# Nanobody side chains at the surface of Cmr5

The target, bacterial CRISPR type III-B protein Cmr5: MTHPTLEQQRAQNAWDVSANYDKELVNIAKGLPALIMNSGLMQVLAFCHDKGGKHEKVATDLRQWLSTRRIGELNNADFNAVMQALLNAKPHDYQRINAEAFAWLKWLRQMAAARVKQ

The starting nanobody: QLQLVETGGGLVKPGGSLRLSCVVSGFSISNSIMAWVRQAPGKELEWVSSISDDGKYIYYEDSVKGRFTISTDNAKNTLYLQMSSLKPEDTAVYYCARLPTKKDEYGDWYMHWGQGTQVTVSS

Co-folded model of the target and the binder:
């Protein structure tokens, strides 16, 4: 195996984006999966965008990763573009985007924690 | 050039023990966060354990706590995973991974992965 798998790509991206994460950003990242499970991906992205600051930083990193996957119409990390892509997504594509968010956040939690030397 | 080589896998009966080794060349493991990651047949990669560059912060995935011990030998540039009380669900390819704590000469945070070693727990 001479090239990175999708899991390795998720891990690498998470390691890269967490380079400057502080303890508060790590805590936000740790909490996002549960929020998404309880309230849904669109609602959580909207919450983070409205709250701004460090919540929006983590949400922006998530949107950037999702846009690289190019599922359905999701190919632009801009908040409004992502929200529109999710609104227009067919159920199969929405499920794939949602699964991708969880898969990436799994790695972000681990990588961000390792970065801060808990 | 950095390389990571895992050894120590094999076939073992349930309840048995194995020690995995990951020999790193090209960099000192004392300057990196090191991890064990596994992939069971048909499943995604699962983070098993990690150890900080100074050895002070150790993580274990819940299903392996109390059964697996991660450690390093800096003089041998080697990462270990001592596995005991092995179960069939521990059957997987085990990879070691290096998480750099400093950018490389190209400005990147490239992670490095070994080729993996097979662990099979079966009667």
């Amino acid at each position: 195996m001479t090239h990175p798998t999708l899991e390795q790509q998720r891990a690498q991206n998470a390691w890269d984006v967490s380079a400057n994460y502080d303890k508060e950003l790590v805590n936000i990242a740790k909490g996002l999966p549960a929020l998404i499970m309880n309230s849904g991906l669109m609602q959580v992205l909207a919450f983070c965008h409205d709250k701004g600051g460090k919540h929006e930083k983590v949400a922006t990193d998530l949107r950037q990763w999702l846009s690289t996957r190019r599922i359905g119409e999701l190919n632009n990390a801009d908040f409004n573009a992502v929200m529109q892509a999710l609104l227009n997504a067919k159920p199969h594509d929405y499920q794939r985007i949602n699964a991708e968010a969880f898969a990436w956040l799994k790695w972000l939690r681990q990588m961000a924690a390792a970065r801060v030397k808990q | 050039q950095l390389q990571l080589v895992e050894t120590g896998g094999g076939l073992v009966k349930p309840g048995g023990s194995l020690r995995l080794s990951c020999v790193v060349s090209g960099f000192s493991i004392s300057n990196s966060i090191m991890a064990w990651v596994r992939q069971a047949p048909g499943k995604e990669l699962e983070w098993v354990s990690s150890i900080s560059d100074d050895g002070k912060y150790i993580y274990y995935e819940d299903s392996v706590k109390g059964r697996f011990t991660i450690s390093t030998d800096n003089a041998k540039n080697t990462l270990y995973l001592q596995m005991s009380s092995l179960k069939p669900e521990d059957t997987a390819v085990y990879y070691c991974a290096r998480l750099p704590t400093k950018k490389d000469e190209y400005g990147d945070w490239y992670m490095h992965w070994g080729q993996g070693t097979q662990v099979t727990v079966s009667s």

The site is mostly helical and joins two stretches of the target. One includes Gln12, Trp15 and Ala19, and the other runs from Lys106 to Gln118. The binder meets them with its framework and its three variable loops, CDR1, CDR2 and CDR3. Numbering is sequential along each chain, and both chains start out with a Met111.

All structures and binding effects described here are computed predictions, not measurements. Each trial makes replacements in the template, meaning the best binder so far, and is compared with it.

## CDR3 and the CDR2 edge

Trial 1. Binder Trp109 rests against target Trp15, Ala19 and Arg115 and has a backbone hydrogen bond to target Gln12, which binder Tyr110 only grazes. What happens with Trp109 to Phe plus Tyr110 to Gly?

Result: The pair is predicted to weaken binding greatly and is dropped. The variant has no reliable placement on the target. A smaller ring or a looser backbone could be responsible.

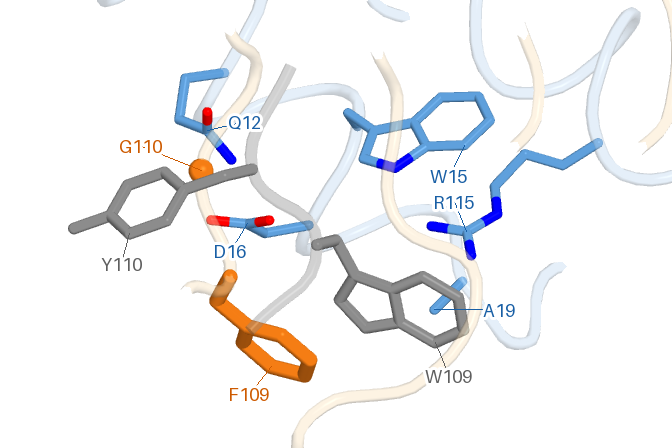
Trp109 to Phe and Tyr110 to Gly, with old side chains gray, new ones orange, and target Gln12, Trp15, Asp16, Ala19 and Arg115 blue. Here and below, any dashes link polar atoms that lie close in one sampled model; a bond that most other predictions lack is treated as absent in the text.

Trial 2. Binder Asp104, in CDR3, has no lasting contact with the target. How does Asp104 to Gly fare?

Result: It ranks higher and becomes the template. Glycine makes no steady contact either, so the interface does not explain the gain. Removing a charge or freeing the loop to turn may matter.

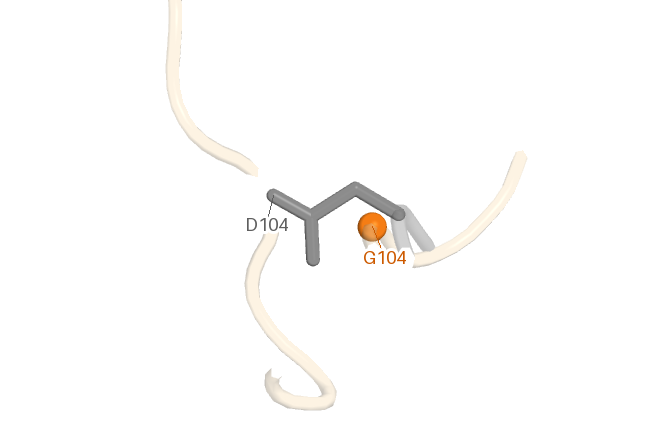
Asp104 to Gly, with no target residue near enough to draw.

Trial 3. What does Trp109 to Ser do, where the binder's indole ring covers target Trp15, Ala19 and Arg115?

Result: It is expected to hurt badly, and Trp109 stays. No dependable bound arrangement emerges. A small polar side chain probably cannot stand in for the broad ring surface.

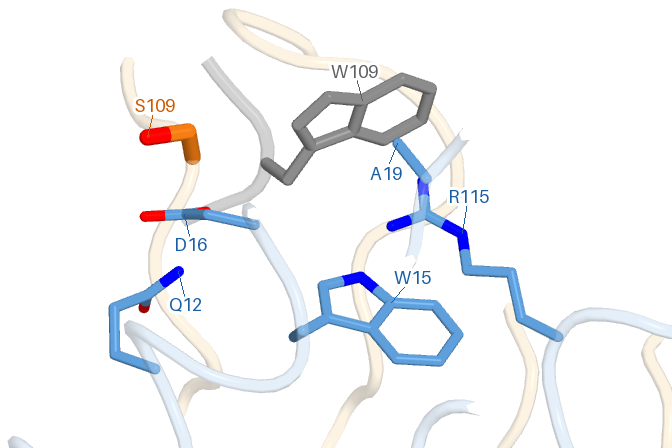
Trp109 to Ser, laid onto the template's pose beside target Gln12, Trp15, Ala19 and Arg115.

Trial 4. Binder Pro100, in CDR3, lies against target Trp15 and forms a backbone hydrogen bond with it. What follows from Pro100 to Glu?

Result: The variant ranks far lower and is set aside. Its position on the target is uncertain. Glutamate removes proline's backbone restraint and brings charge near an aromatic surface, and either could be costly.

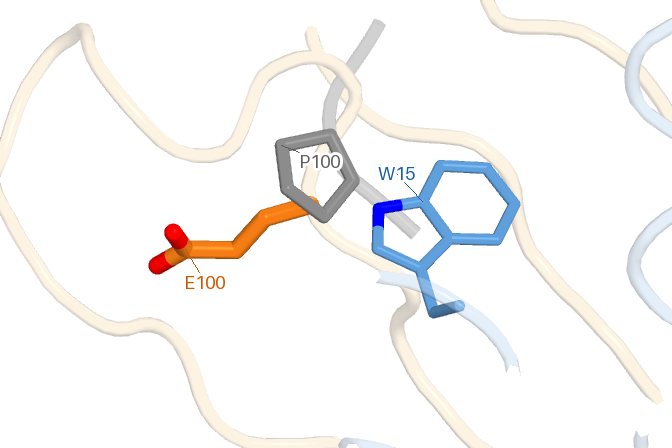
Pro100 to Glu beside target Trp15.

Trial 5. Binder Tyr57, in CDR2, brushes target Lys117, as binder Tyr110 does target Gln12. What about Tyr57 to Glu with Tyr110 to Arg?

Result: Predicted binding weakens sharply, so both tyrosines remain. The complex cannot be modelled with confidence, and the effects of the two new charges cannot be separated.

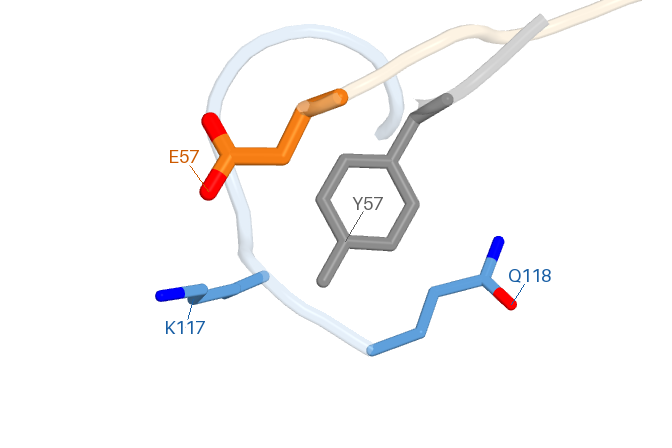
Tyr57 to Glu near target Lys117 and Gln118.

## CDR3 against target Gln12 and Trp15

Trial 6. Binder Trp109 meets target Gln12 through a backbone hydrogen bond, and target Trp15, Ala19 and Arg115 through packing. What comes of Trp109 to Gly?

Result: This ranks far below the template and is not kept. The backbone bond survives, but the packing disappears. Binder Ile33 also loses target Ala114, binder Met111 loses target Trp15, and binder Tyr59 loses its hydrogen bond to target Gln110. The indole seems to help seat the wider interface.

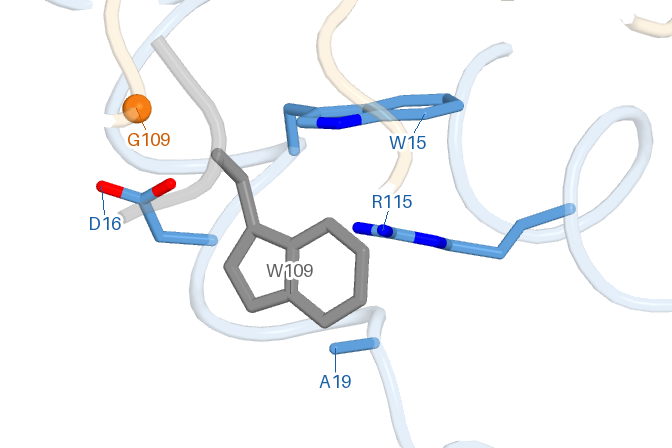
Trp109 to Gly with target Trp15, Asp16, Ala19 and Arg115.

Trial 7. With binder Trp109 on that same patch and binder Tyr110 skimming target Gln12, how do Trp109 to Leu and Tyr110 to Ser fare together?

Result: They are expected to hurt severely, and the template stands. No trustworthy placement is found. Hydrophobic character alone may not substitute for a large flat ring, though the serine could share the blame.

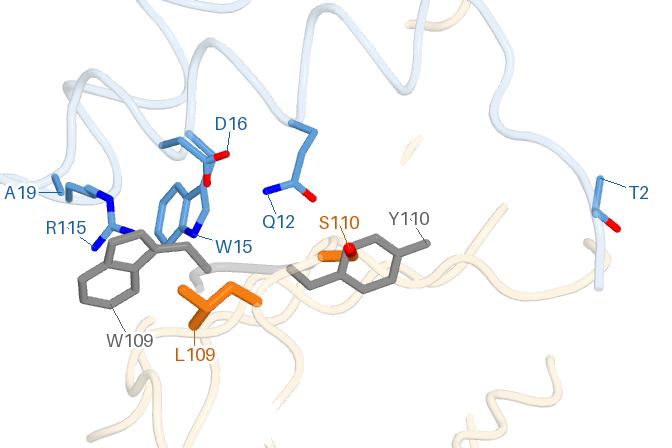
Trp109 to Leu and Tyr110 to Ser near target Gln12, Trp15, Ala19 and Arg115.

Trial 8. Binder Met111 touches target Ala11, Gln12, Trp15 and Met111, with a backbone hydrogen bond to that Gln12. What is the effect of Met111 to Ile in the binder?

Result: It is predicted to strengthen binding and joins the template. Isoleucine keeps all these interactions except the contact with target Met111. Its stiffer, branched side chain may settle against the helix with less loss of freedom.

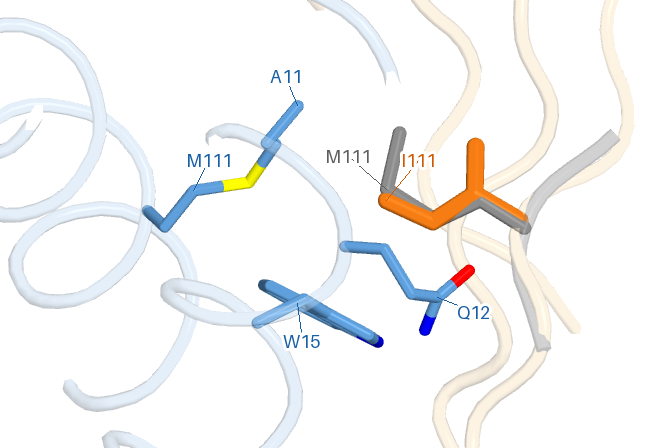
Binder Met111 to Ile among target Ala11, Gln12, Trp15 and Met111.

## The three loops, from target Trp15 to Gln118

Trial 9. Binder Ile33, in CDR1, sits against target Trp15, Ala114 and Gln118. How does Ile33 to Gln compare?

Result: It ranks much lower and is discarded. Glutamine still touches target Trp15 and hydrogen bonds to the backbone of target Ala114. Binder Tyr59 trades its bond to target Gln110 for packing against target Ala113 and Ala114, while binder Leu99 loses target Met111 and binder Trp109 loses target Trp15. The new polar bond apparently cannot repay the disturbed nonpolar packing.

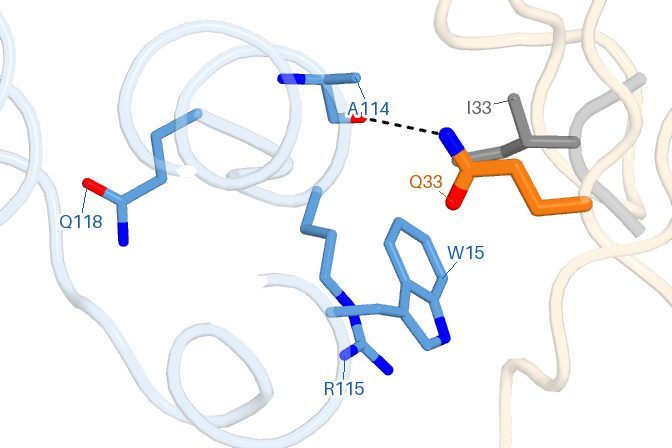
Ile33 to Gln with target Trp15, Ala114, Arg115 and Gln118.

Trial 10. Binder Asn31, also in CDR1, makes no consistent target contact. What does Asn31 to Asp do?

Result: Predicted binding is about unchanged, and the template keeps Asn31. Aspartate also finds no steady partner, which may be why its charge matters little.

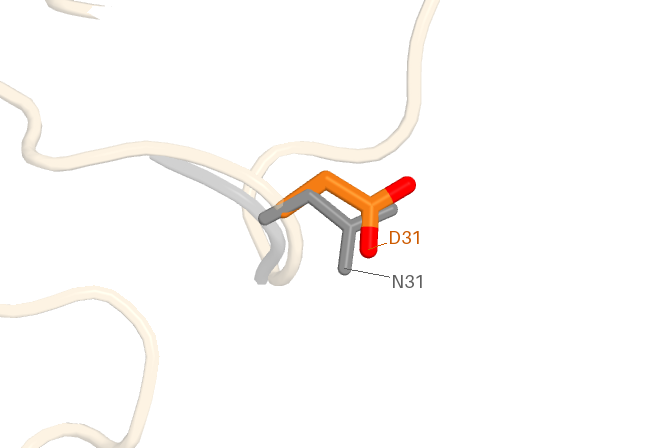
Asn31 to Asp, with no target residue within drawing range.

Trial 11. Binder Leu99, in CDR3, nestles against target Trp15 and Met111. What happens with Leu99 to Tyr?

Result: The replacement is expected to hurt and is left out. Tyrosine keeps both partners, but other contacts shift. Binder Val37 gains target Trp107, and binder Tyr59 exchanges its bond to target Gln110 for contact with target Ala114 and a bond to the target Gln118 backbone. Binder Ile33 and Trp47 lose target Ala114 and Met111, respectively. The hydroxyl-tipped ring may be too long or polar here.

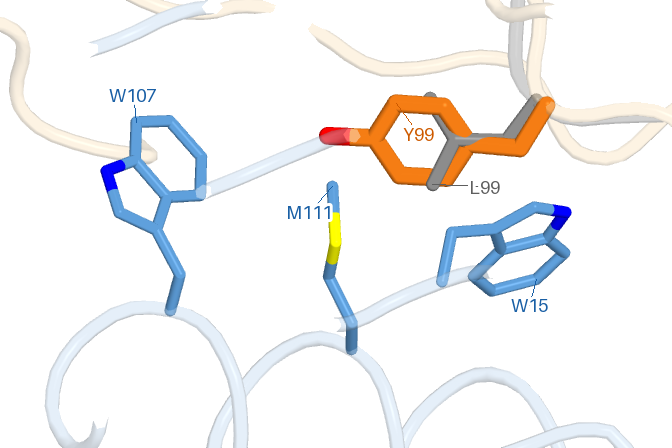
Leu99 to Tyr beside target Trp15, Trp107 and Met111.

Trial 12. In this template, binder Tyr57 leans on target Lys117. Where does Tyr57 to Gln rank?

Result: It ranks far lower, so Tyr57 stays. Glutamine touches target Lys117 and Gln118 and bonds to the latter's backbone, and binder Tyr110 settles against target Gln12. However, binder Ile33 loses target Ala114, binder Leu45 stops packing against target Glu7, and binder Tyr59 loses its bond to target Gln110. An aromatic ring may help keep this edge aligned.

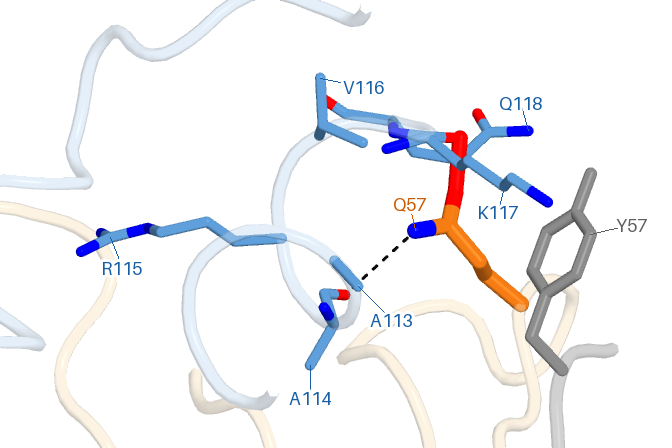
Tyr57 to Gln alongside target Ala113 through Gln118.

Trial 13. What does Leu99 to Val do at the binder's contact with target Trp15 and Met111?

Result: Binding is predicted to weaken, and leucine is retained. Valine touches only target Trp15, probably being too short to span both partners. Binder Ile33 again loses target Ala114, and binder Tyr59 its bond to target Gln110.

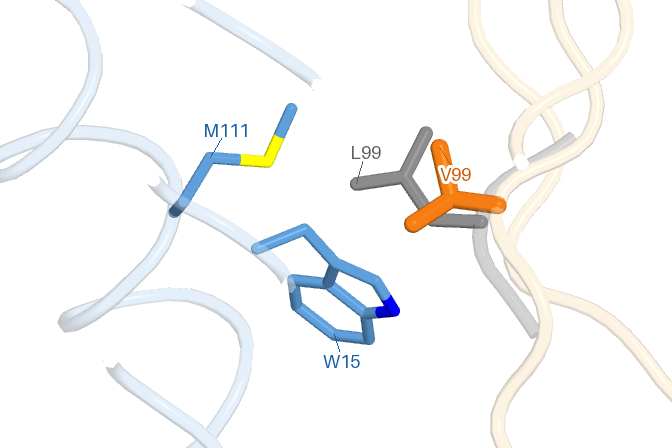
Leu99 to Val with target Trp15 and Met111.

Trial 14. Binder Ile33 contacts target Trp15, Ala114 and Gln118, while binder Tyr110 just reaches target Gln12. What comes of Ile33 to Leu plus Tyr110 to Gly?

Result: The pair is expected to hurt greatly and is not carried forward. Both positions keep their contacts, yet binder Leu99 loses target Met111, and binder Trp109 loses target Trp15 and Ala19. Different branching at position 33, a more flexible CDR3, or both may unsettle these neighbours.

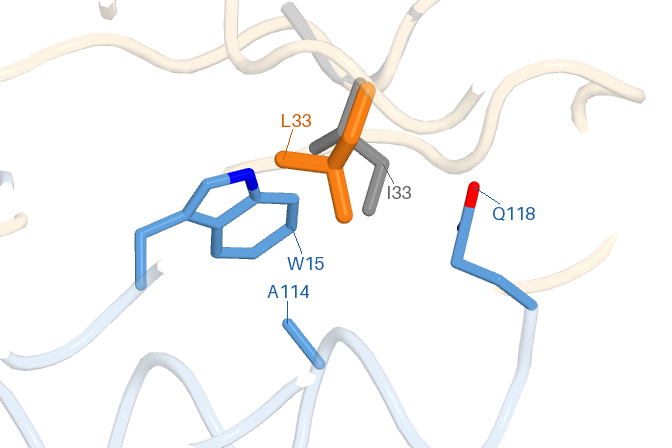
Ile33 to Leu near target Trp15, Ala114 and Gln118.

Trial 15. How does Leu99 to Phe fare, where the binder's leucine bridges target Trp15 and Met111?

Result: It ranks about level, leaving the template as it is. Phenylalanine holds both partners, although binder Trp109 loses target Trp15. A ring evidently fits, which suggests that tyrosine's difficulty lies in its hydroxyl.

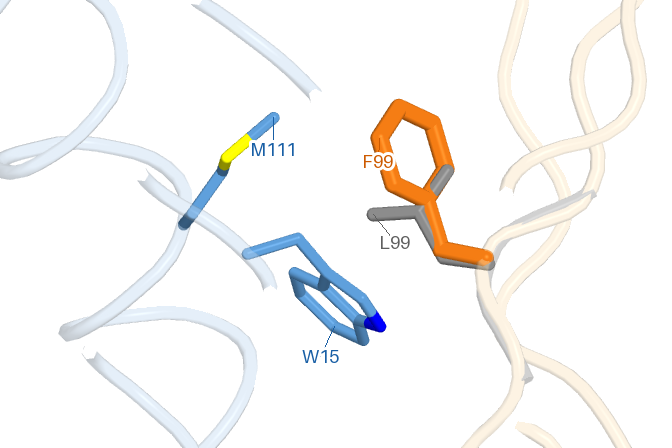
Leu99 to Phe against target Trp15 and Met111.

Trial 16. Given binder Ile33 on target Trp15, Ala114 and Gln118, and binder Tyr110 grazing target Gln12, what follows from Ile33 to Val plus Tyr110 to His?

Result: Together they are expected to help, and both enter the template. Valine keeps target Trp15 and Ala114 but not Gln118, histidine only skims target Gln12, and binder Pro100 stops packing against target Trp15. These contacts do not explain the gain, and neither replacement can be credited alone.

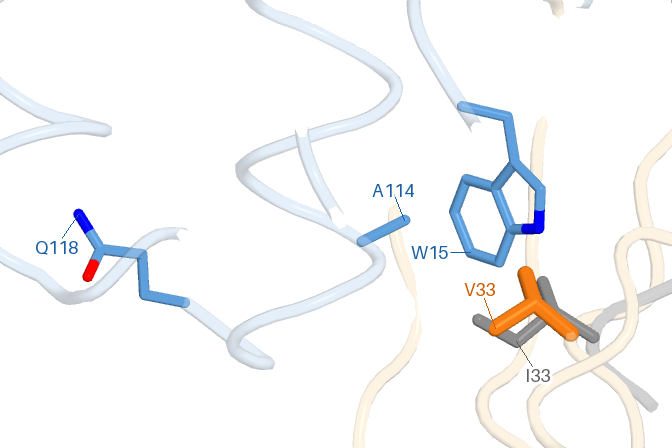
Ile33 to Val with target Trp15, Ala114 and Gln118.

Trial 17. Binder Thr101, in CDR3, has only glancing contact with target Trp15. What is the effect of Thr101 to Pro?

Result: Predicted binding weakens greatly, and threonine stays. The proline's backbone accepts a hydrogen bond from target Arg115, and binder Pro100 regains its packing against target Trp15. But binder Glu44 loses a salt bridge to target Arg10, and binder Tyr59 and Trp109 lose packing against target Gln110 and Ala19, respectively. Consecutive prolines may force an unsuitable loop shape.

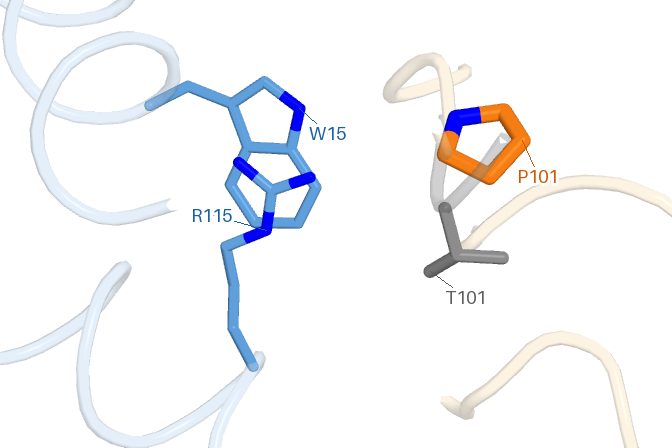
Thr101 to Pro near target Trp15 and Arg115.

Trial 18. Binder Tyr57 lies along target Lys117. How does Tyr57 to Trp compare?

Result: Little change in binding is predicted, so the template keeps tyrosine. Tryptophan spreads across target Ala113, Ala114, Lys117 and Gln118. Aromatic character seems to matter more here than added contact.

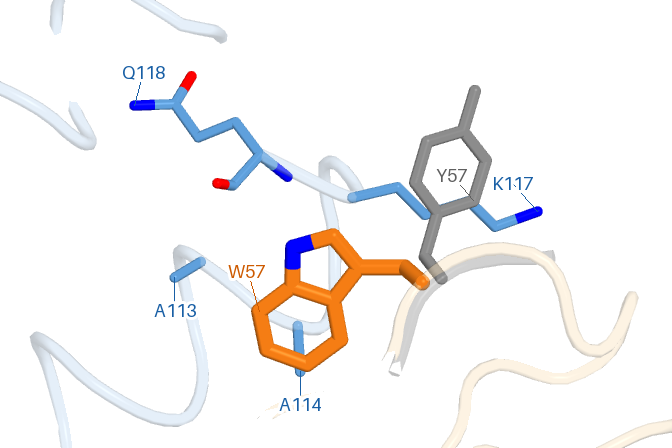
Tyr57 to Trp with target Ala113, Ala114, Lys117 and Gln118.

## The whole interface

The best design comes from trial 16 and carries Ile33 to Val, Asp104 to Gly, Tyr110 to His and Met111 to Ile. It ranks far above the start, and its interface is predicted with confidence.

Its sequence: QLQLVETGGGLVKPGGSLRLSCVVSGFSISNSVMAWVRQAPGKELEWVSSISDDGKYIYYEDSVKGRFTISTDNAKNTLYLQMSSLKPEDTAVYYCARLPTKKGEYGDWHIHWGQGTQVTVSS

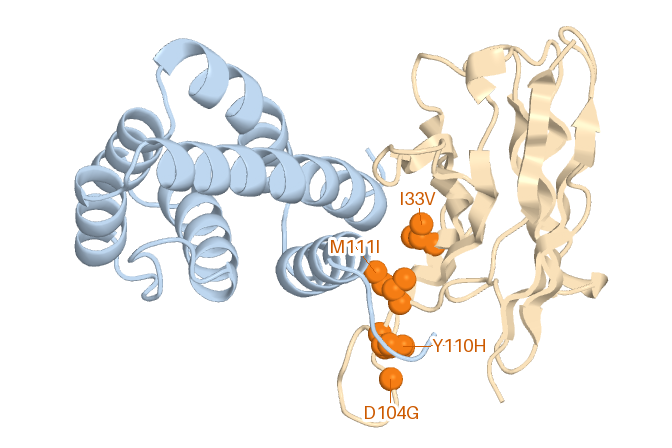
The final complex, with the target pale blue, the binder pale orange and side chains that differ from the start as orange spheres.

The predictions favor a nonpolar cluster around target Trp15. On the binder, that means tryptophan at 109, isoleucine over methionine at 111, leucine or phenylalanine at 99, and proline at 100. Position 33 appears to suit a beta-branched hydrophobic residue, although valine is tested only alongside His110. At the edge, binder position 57 favors an aromatic ring against target Lys117, and away from the contacts glycine outranks aspartate at 104.

Unvaried residues complete the modelled interface. Binder Asp53 and Asp54 form salt bridges with target Lys117, binder Glu44 pairs with target Arg10, and binder Tyr59 bonds to target Gln110. In the binder's framework, Leu45 and Trp47 cover target Trp107, and Trp113 meets target Met1, Gln8 and Ala11.

The predictions disfavor shrinking binder Trp109, placing glutamine at 33 or 57, valine or tyrosine at 99, glutamate at 100, or proline at 101. A new hydrogen bond is not expected to pay off when it costs the surrounding packing.